The binder covered a patch of two helices and their neighboring loops on malonyl-[acyl-carrier protein] O-methyltransferase from Pseudomonadota. One helix presented a tryptophan and several alanines, the other added more nonpolar surface and a glutamine, and charged side chains lay around the rim. The binder was a 64-residue miniprotein. All structures and binding outcomes here were computed, with no laboratory measurement behind them.

Target sequence: MCCLIRGTCCTGLIPHGWTYRERVHMHKQNIAREFSRAAAGYDQAAVLQREIAGRLLAGLPHLSGRVVDMGCGTGYVSRHLPDGLQVLALDIAQGMLQQARHLASAHAYVNADAEALPLQDGCADAVVSSLAVQWCHHPARMFAEVWRVLRPGGWLCLTTLGPRTLWELRAAWAAVDQEEHVNRFASLACWQQAAGHGWVNQHWQARDSVALYDSARQVMRDLKQLGASHTDAAEVHRGRALAGRQRLQALEQAYEQVCSGDALTVTYDVFYAYLQKPCNPL

Starting binder: MKYIPVPPTPKTVEEIKEILERNGWNEENARIEKLDGRDDKPLVVVVFKKKEDVEKFKKILKEE

Co-folded model of the target and the binder:
Amino acid sequence: MCCLIRGTCCTGLIPHGWTYRERVHMHKQNIAREFSRAAAGYDQAAVLQREIAGRLLAGLPHLSGRVVDMGCGTGYVSRHLPDGLQVLALDIAQGMLQQARHLASAHAYVNADAEALPLQDGCADAVVSSLAVQWCHHPARMFAEVWRVLRPGGWLCLTTLGPRTLWELRAAWAAVDQEEHVNRFASLACWQQAAGHGWVNQHWQARDSVALYDSARQVMRDLKQLGASHTDAAEVHRGRALAGRQRLQALEQAYEQVCSGDALTVTYDVFYAYLQKPCNPL
Amino acid sequence: MKYIPVPPTPKTVEEIKEILERNGWNEENARIEKLDGRDDKPLVVVVFKKKEDVEKFKKILKEE
Repeated sequence: MCCLIRGTCCTGLIPHGWTYRERVHMHKQNIAREFSRAAAGYDQAAVLQREIAGRLLAGLPHLSGRVVDMGCGTGYVSRHLPDGLQVLALDIAQGMLQQARHLASAHAYVNADAEALPLQDGCADAVVSSLAVQWCHHPARMFAEVWRVLRPGGWLCLTTLGPRTLWELRAAWAAVDQEEHVNRFASLACWQQAAGHGWVNQHWQARDSVALYDSARQVMRDLKQLGASHTDAAEVHRGRALAGRQRLQALEQAYEQVCSGDALTVTYDVFYAYLQKPCNPL
Repeated sequence: MKYIPVPPTPKTVEEIKEILERNGWNEENARIEKLDGRDDKPLVVVVFKKKEDVEKFKKILKEE
């Protein structure tokens, strides 16, 4: 695993001991600063993401050897994989990897794009990915790269987002203007087509995950803090002047109307997939 | 340019268009947004300019 990254060893991985204790100490201070700024709404969104990851992990086939956590974020999946695995945490966002490293999440860390994995052919026994692949520009390229790096008989286990994701926000924006503010997520059929025909022992499941909120203001704050990915295109009225504030107020009112005055919801339309590369390569 | 959304319904875009046309609504006073691509569970939102149209539309849906 160490020598698989762009032809160079991951010697930047800090051994446990003296340096590890120093990084863990600094990391705790950074975590404390992050929590000092966090709103209560952020906790609910993080709980939902952990719930989704937990369901993915509960459905894993028996895994051994080398596992890539692709799109690892702060390393939750990496830390909760079964014992005895060699884990490589991979993410395109360097800041996420710094957090994952500080939490001692994996054996190695790689900053890379899932559509162009800096890994050798057949080097991984499994690739696991929760709520990351929906951001790929070309999902078929990602699936081809995963296929390439998996050994024969290896598994791809992932979660991704489907079209009902954030339907409440999309419906609220439809009442405010006619612009596109929320990404459209691919259908299950589109994901299956991107995966291609070679996989065996496939299992695909769709399941909604729903977070409850007390106010539209909390929803907007939470969606902003989860990273720009879900609402980044919105930039929430581009932050302009008085017109921007008026549109935000209209959005919050529409959100409450969409939910009919009941508890406000944020829906993740989650696809779970378990795919095996054949033991007898094609 | 505020519209008022109706909570979504499992009806298809085509079914919603028929209801709107049958009741005299058009693109001047209503707009349709399809929110998903799942064939077995369509999710469609209709937005209206007037609250009275929202209430009338809700009643029509209840009767069907």

In the starting model, the binder's N-terminal loop ran across target A175, Q257 and V258, with binder P8 against target W167. Two binder strands and the loop between them covered the target helix from W167 to A175 and reached target P163, R164 and D269. Each step made one edit to the parent, meaning the best design up to that point.

## Step 1: D39E

Binder D39 sat in the loop between the strands and had no consistent contact with the target. Lengthening it to glutamate left predicted binding essentially unchanged, and the parent was kept. The variant could not be placed on the target with confidence, so its contacts were unknown. A swap that preserved the charge at a position off the interface may simply have had little to alter.

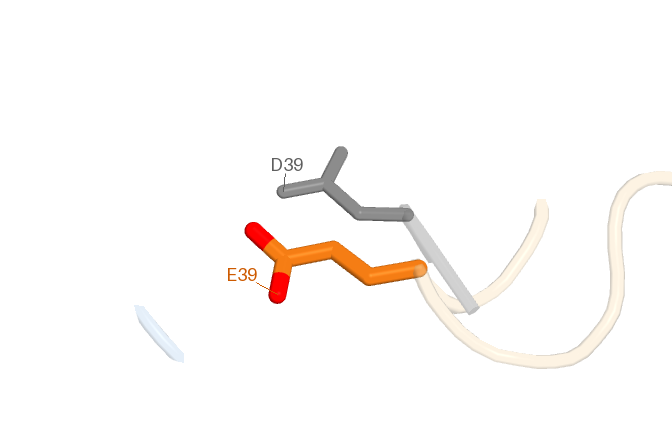
The binder's D39E edit, with the old side chain in gray and the new one in orange; target residues are blue in these close-ups, though none lies near enough to be drawn here. Only one of the repeated predictions is pictured each time, with dashes for its possible hydrogen bonds; some don't hold up in repeat predictions, and the text doesn't count them.

## Step 2: P5M

Binder P5, in the N-terminal loop, rested against target A175, Q257 and V258, spanning both helices. The methionine variant was a poorer predicted binder and was dropped. Its modelled position was too uncertain to read contacts from. Methionine is also nonpolar, so the loss may have come from giving up proline's compact ring and the restraint it places on the backbone.

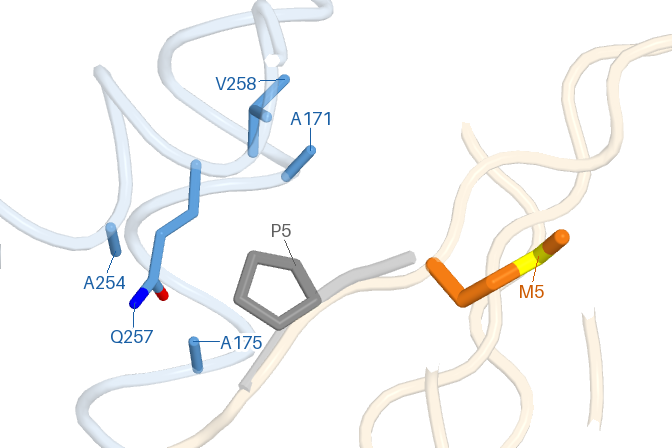
P5M laid onto the parent's pose, with target A171, A175, A254, Q257 and V258.

## Step 3: D36E

In the loop between the strands, binder D36 touched target P163 and R164 and formed a salt bridge with the latter. With glutamate there, the prediction came out about level, and the parent stayed. E36 still lay against P163, but its salt bridge went to target R184. Trading one arginine partner for another probably brought no net gain.

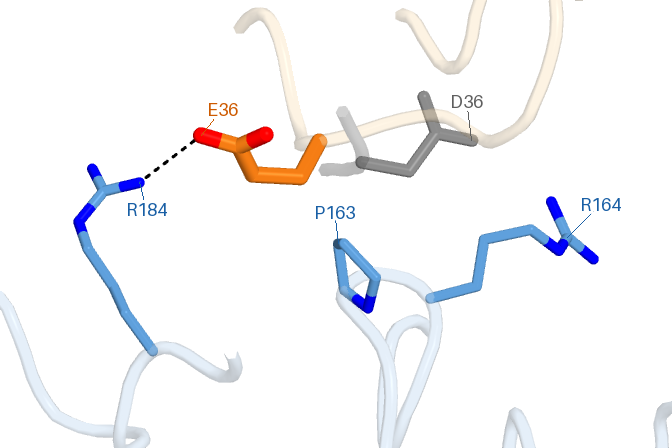
D36E beside target P163, R164 and R184.

## Step 4: K34D

Binder K34, on the first strand, only grazed target R184. Reversing its charge with aspartate was expected to help, and this variant became the parent. D34 made no more than glancing contact with R184 either, so direct contacts did not explain the gain. One possibility was electrostatics at a distance, since an acid suits the neighborhood of an arginine better than a lysine does.

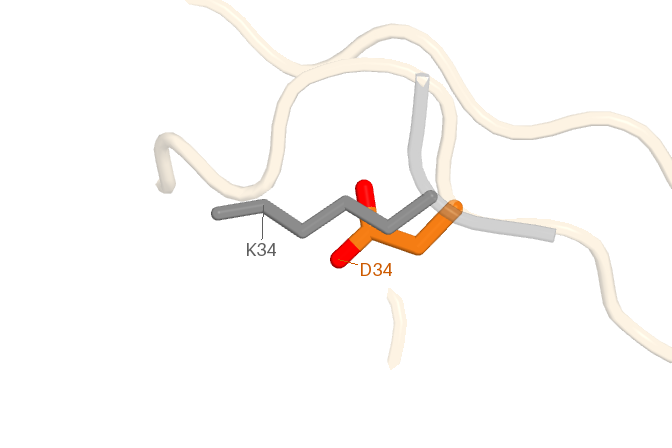
K34D, with no target residue close enough to be drawn.

## Step 5: R31K

Also on the first strand, binder R31 hydrogen-bonded to the backbone of target A174 and leaned against Q178. Lysine made no appreciable difference to predicted binding and was not adopted. K31 kept the bond to A174 but lost the Q178 contact. Elsewhere, binder D36 settled against target P163, and binder R38 formed a salt bridge with target D208. Either basic side chain seemed able to donate the hydrogen bond.

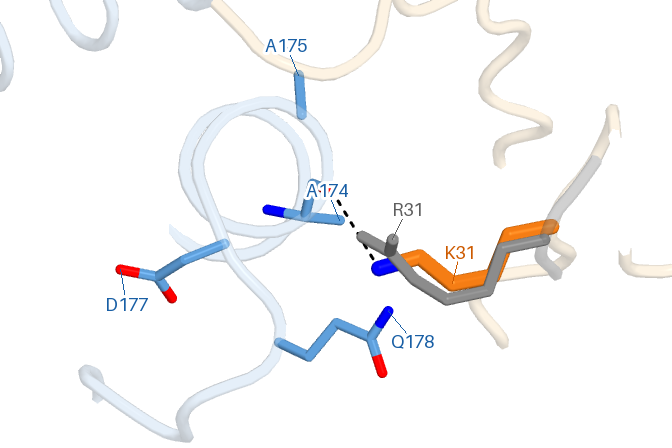
R31K near target A174, A175, D177 and Q178.

## Step 6: Y3F

Binder Y3, in the N-terminal loop, lay against target A175 and shared a backbone-to-backbone hydrogen bond with it. Phenylalanine, which lacks the hydroxyl, came out neither ahead nor behind in the prediction, so tyrosine remained. F3 preserved both interactions. Neither involved the hydroxyl, which probably explained why it could be spared.

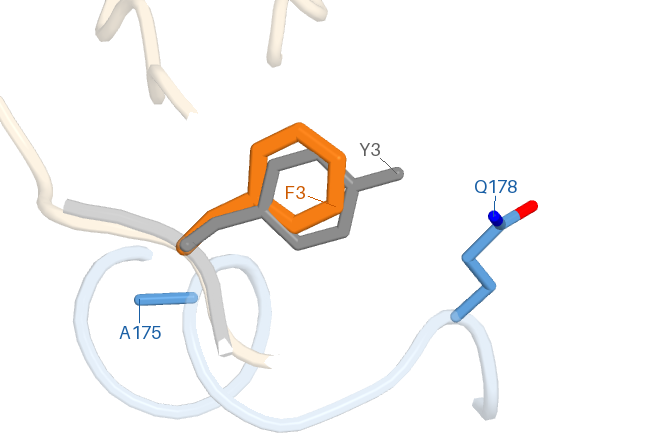
Y3F with target A175 and Q178.

## Step 7: L35Y

Binder L35, just past the first strand, nestled against target W167, R170 and A171, and its backbone hydrogen-bonded to R170. Predicted binding was improved by tyrosine, and the edit joined K34D in the parent.

Y35 touched the same target residues and made a hydrogen bond to the backbone of A171, while the bond to R170 was no longer seen. Binder R38 also gained contact with target A206 and a salt bridge with D208. A broad aromatic ring plausibly covered the tryptophan and the arginine's aliphatic stem better than leucine had, and the polar tip may have added to the fit.

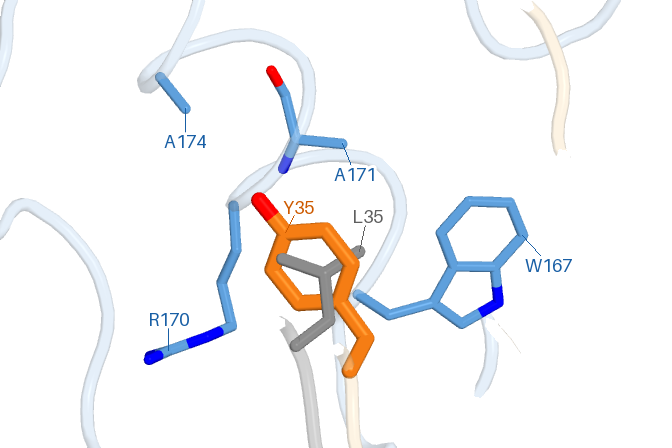
L35Y against target W167, R170, A171 and A174.

## Step 8: D36G

In this parent, binder D36 lay against target P163. Removing its side chain with glycine was expected to hurt, and the edit was discarded. G36 only brushed target R164, and binder R38 lost its contact with that residue, although binder Y35 picked up a hydrogen bond to the backbone of target R170. Since glutamate had been tolerated here, the cost may have come from losing an acidic side chain near the target's arginines, or from glycine loosening the loop.

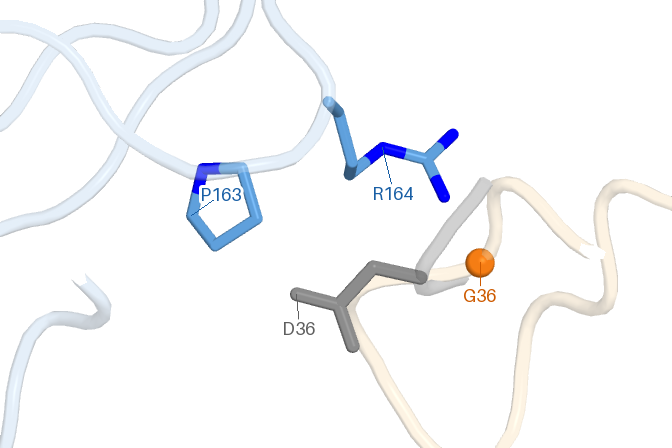
D36G next to target P163 and R164.

## Step 9: V47Y

Binder V47, on the second strand, had touched target A174 and A175 in the starting model but no longer reached the target reliably. The tyrosine variant came out ahead in the prediction and became the parent, now carrying K34D, L35Y and V47Y.

Y47 lay across target A171, A174 and A175 and hydrogen-bonded to the backbone of A171. Alanines leave a helix face low and its backbone relatively accessible, which likely suited a long, flat side chain with a hydroxyl at its end. The gain came despite losses elsewhere: binder Y35 gave up its own bond to A171, binder R31 stopped leaning on target Q178, and binder E33 left target A174.

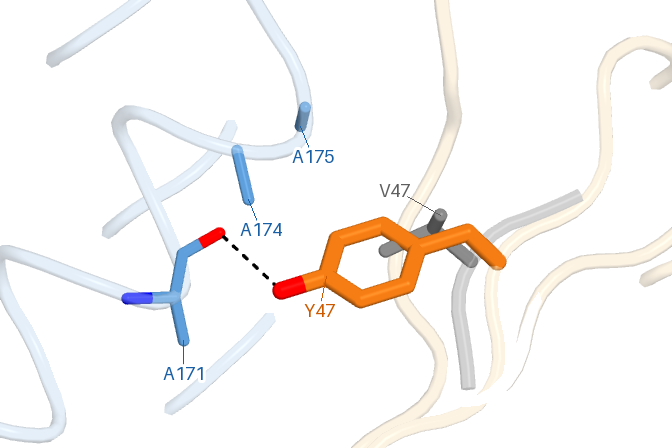
V47Y over target A171, A174 and A175.

## Step 10: L43F

Binder L43, in the loop leading into the second strand, sat against target W167. With phenylalanine, predicted binding was sharply reduced, and leucine was retained. F43 reached target R164 as well as W167, and binder R38 gained contact with target D269, so the contacts alone did not account for the drop. The rigid, larger ring may have crowded a space around W167 that binder P8 and Y35 already shared.

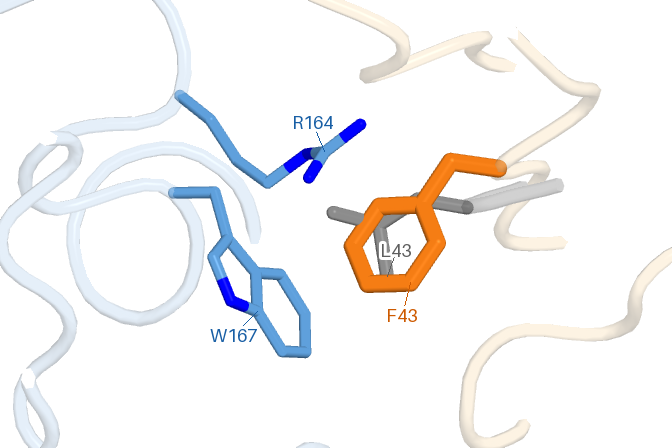
L43F beside target R164 and W167.

## Step 11: I4Q

Binder I4, in the N-terminal loop, made only slight contact with target Q257 in this parent. Changing it to glutamine left the predicted outcome much the same, and the parent stood. Q4 did form a hydrogen bond with Q257. Such a bond, if exposed to solvent, largely replaces bonds to water, which may be why it brought no clear benefit.

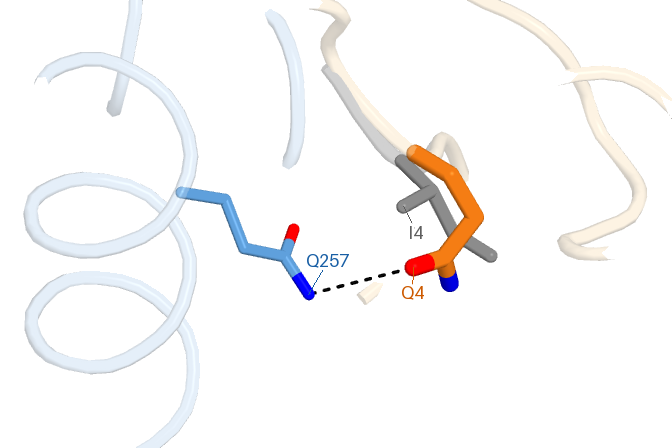
I4Q with target Q257.

## Step 12: K2R

Near the start of the chain, binder K2 made a backbone-to-backbone hydrogen bond with target A175. The arginine variant was about as good a predicted binder as the parent and was not carried forward. R2 rested on target A250 without that bond, and binder M1 lost its contacts with target A175 and A254. The chain end seemed able to rearrange at little net cost.

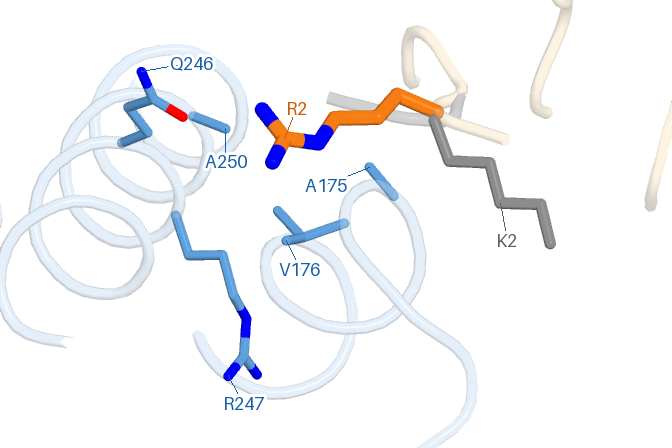
K2R among target A175, V176, Q246, R247 and A250.

## Step 13: P5S

Binder P5 now fitted against target A175, A254, Q257 and V258. Serine put the design behind in the prediction, so proline stayed. S5 merely skimmed A254, Q257 and V258 and no longer met A175, while binder L43 gained contact with target R164. Both a larger nonpolar residue and a small polar one had now fared worse here, suggesting that proline's shape and stiffness mattered in this spot between the helices.

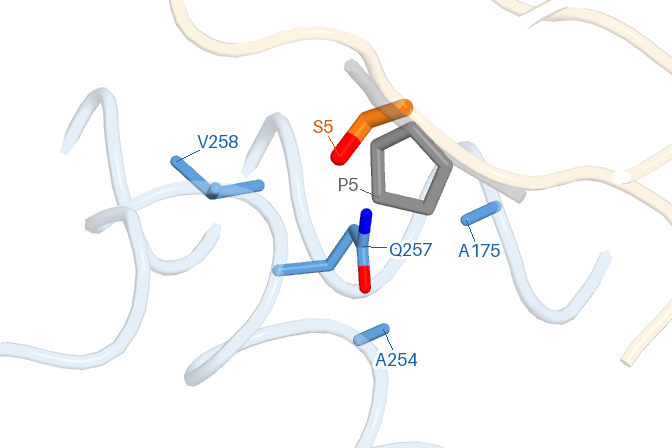
P5S facing target A175, A254, Q257 and V258.

## Step 14: M1A

Binder M1 lay on target A175 and A254. Trimming it to alanine was expected neither to help nor to hurt, and the parent was kept. A1 had only faint contact with target A175 and A250, and binder L43 again reached target R164. Terminal residues are often mobile, so the methionine's packing may have contributed little.

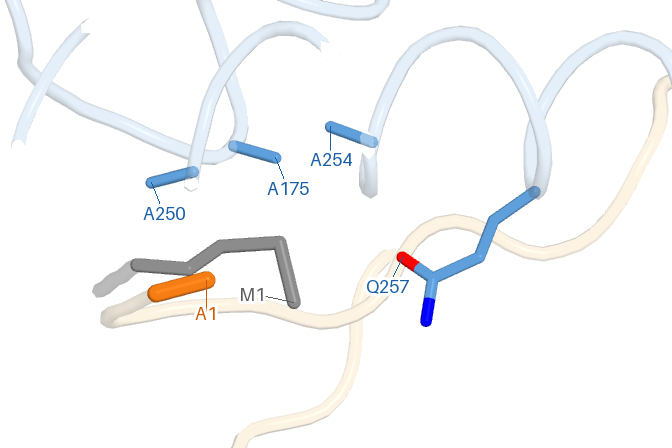
M1A near target A175, A250, A254 and Q257.

## Step 15: D36E

Binder D36 by now made only marginal contact with target P163 and R164. Glutamate, tried again in this newer parent, left predicted binding about where it was, and aspartate remained. E36 touched the same residues just as lightly. Together with steps 3 and 8, this suggested that either acid would serve, even without a fixed salt bridge.

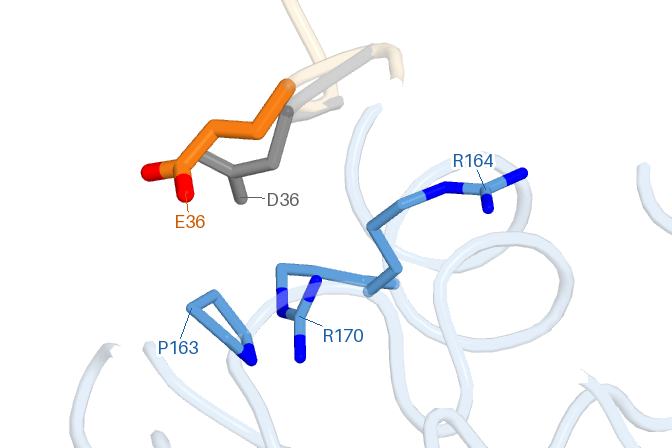
D36E with target P163, R164 and R170.

## The resulting design

The best design overall was the parent from step 9, carrying K34D, L35Y and V47Y. It was a far better predicted binder than the starting design, and its interface was modelled with confidence.

Final binder: MKYIPVPPTPKTVEEIKEILERNGWNEENARIEDYDGRDDKPLVVVYFKKKEDVEKFKKILKEE

Binder Y35 and Y47 covered the target helix from W167 to A175, with binder P8 and L43 also against W167. Binder K2 and Y3 made backbone hydrogen bonds to target A175, P5 bridged the helices, and P7 touched target S260. Binder R31 hydrogen-bonded to target A174 and Q178. Binder R38 paired with target D269, though it also sat close to the like charge of target R164.

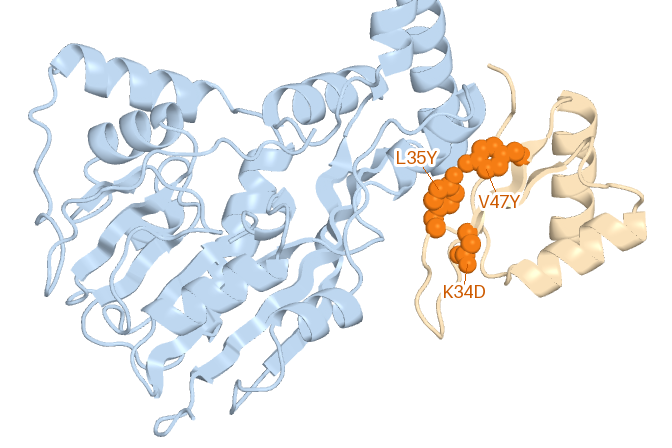
The final complex, with the target in pale blue, the binder in pale orange and the side chains that differ from the start as orange spheres.

## What the predictions favored for this target

The predictions favored broad side chains over the low helix face: tyrosine at binder position 35, against target W167, R170 and A171, and tyrosine at position 47, spanning the alanines and bonding to their exposed backbone. They favored proline at position 5, between target A175 and the helix bearing Q257 and V258, and leucine at position 43 beside W167. Toward the arginine-bearing rim, aspartate was preferred to lysine at position 34, and either acid served at position 36.

Arginine or lysine suited position 31, and the edits tried at positions 1 to 4 made little predicted difference. The changes to avoid were methionine or serine at position 5, glycine at position 36 and, above all, phenylalanine at position 43, where extra aromatic bulk was predicted to hurt binding badly.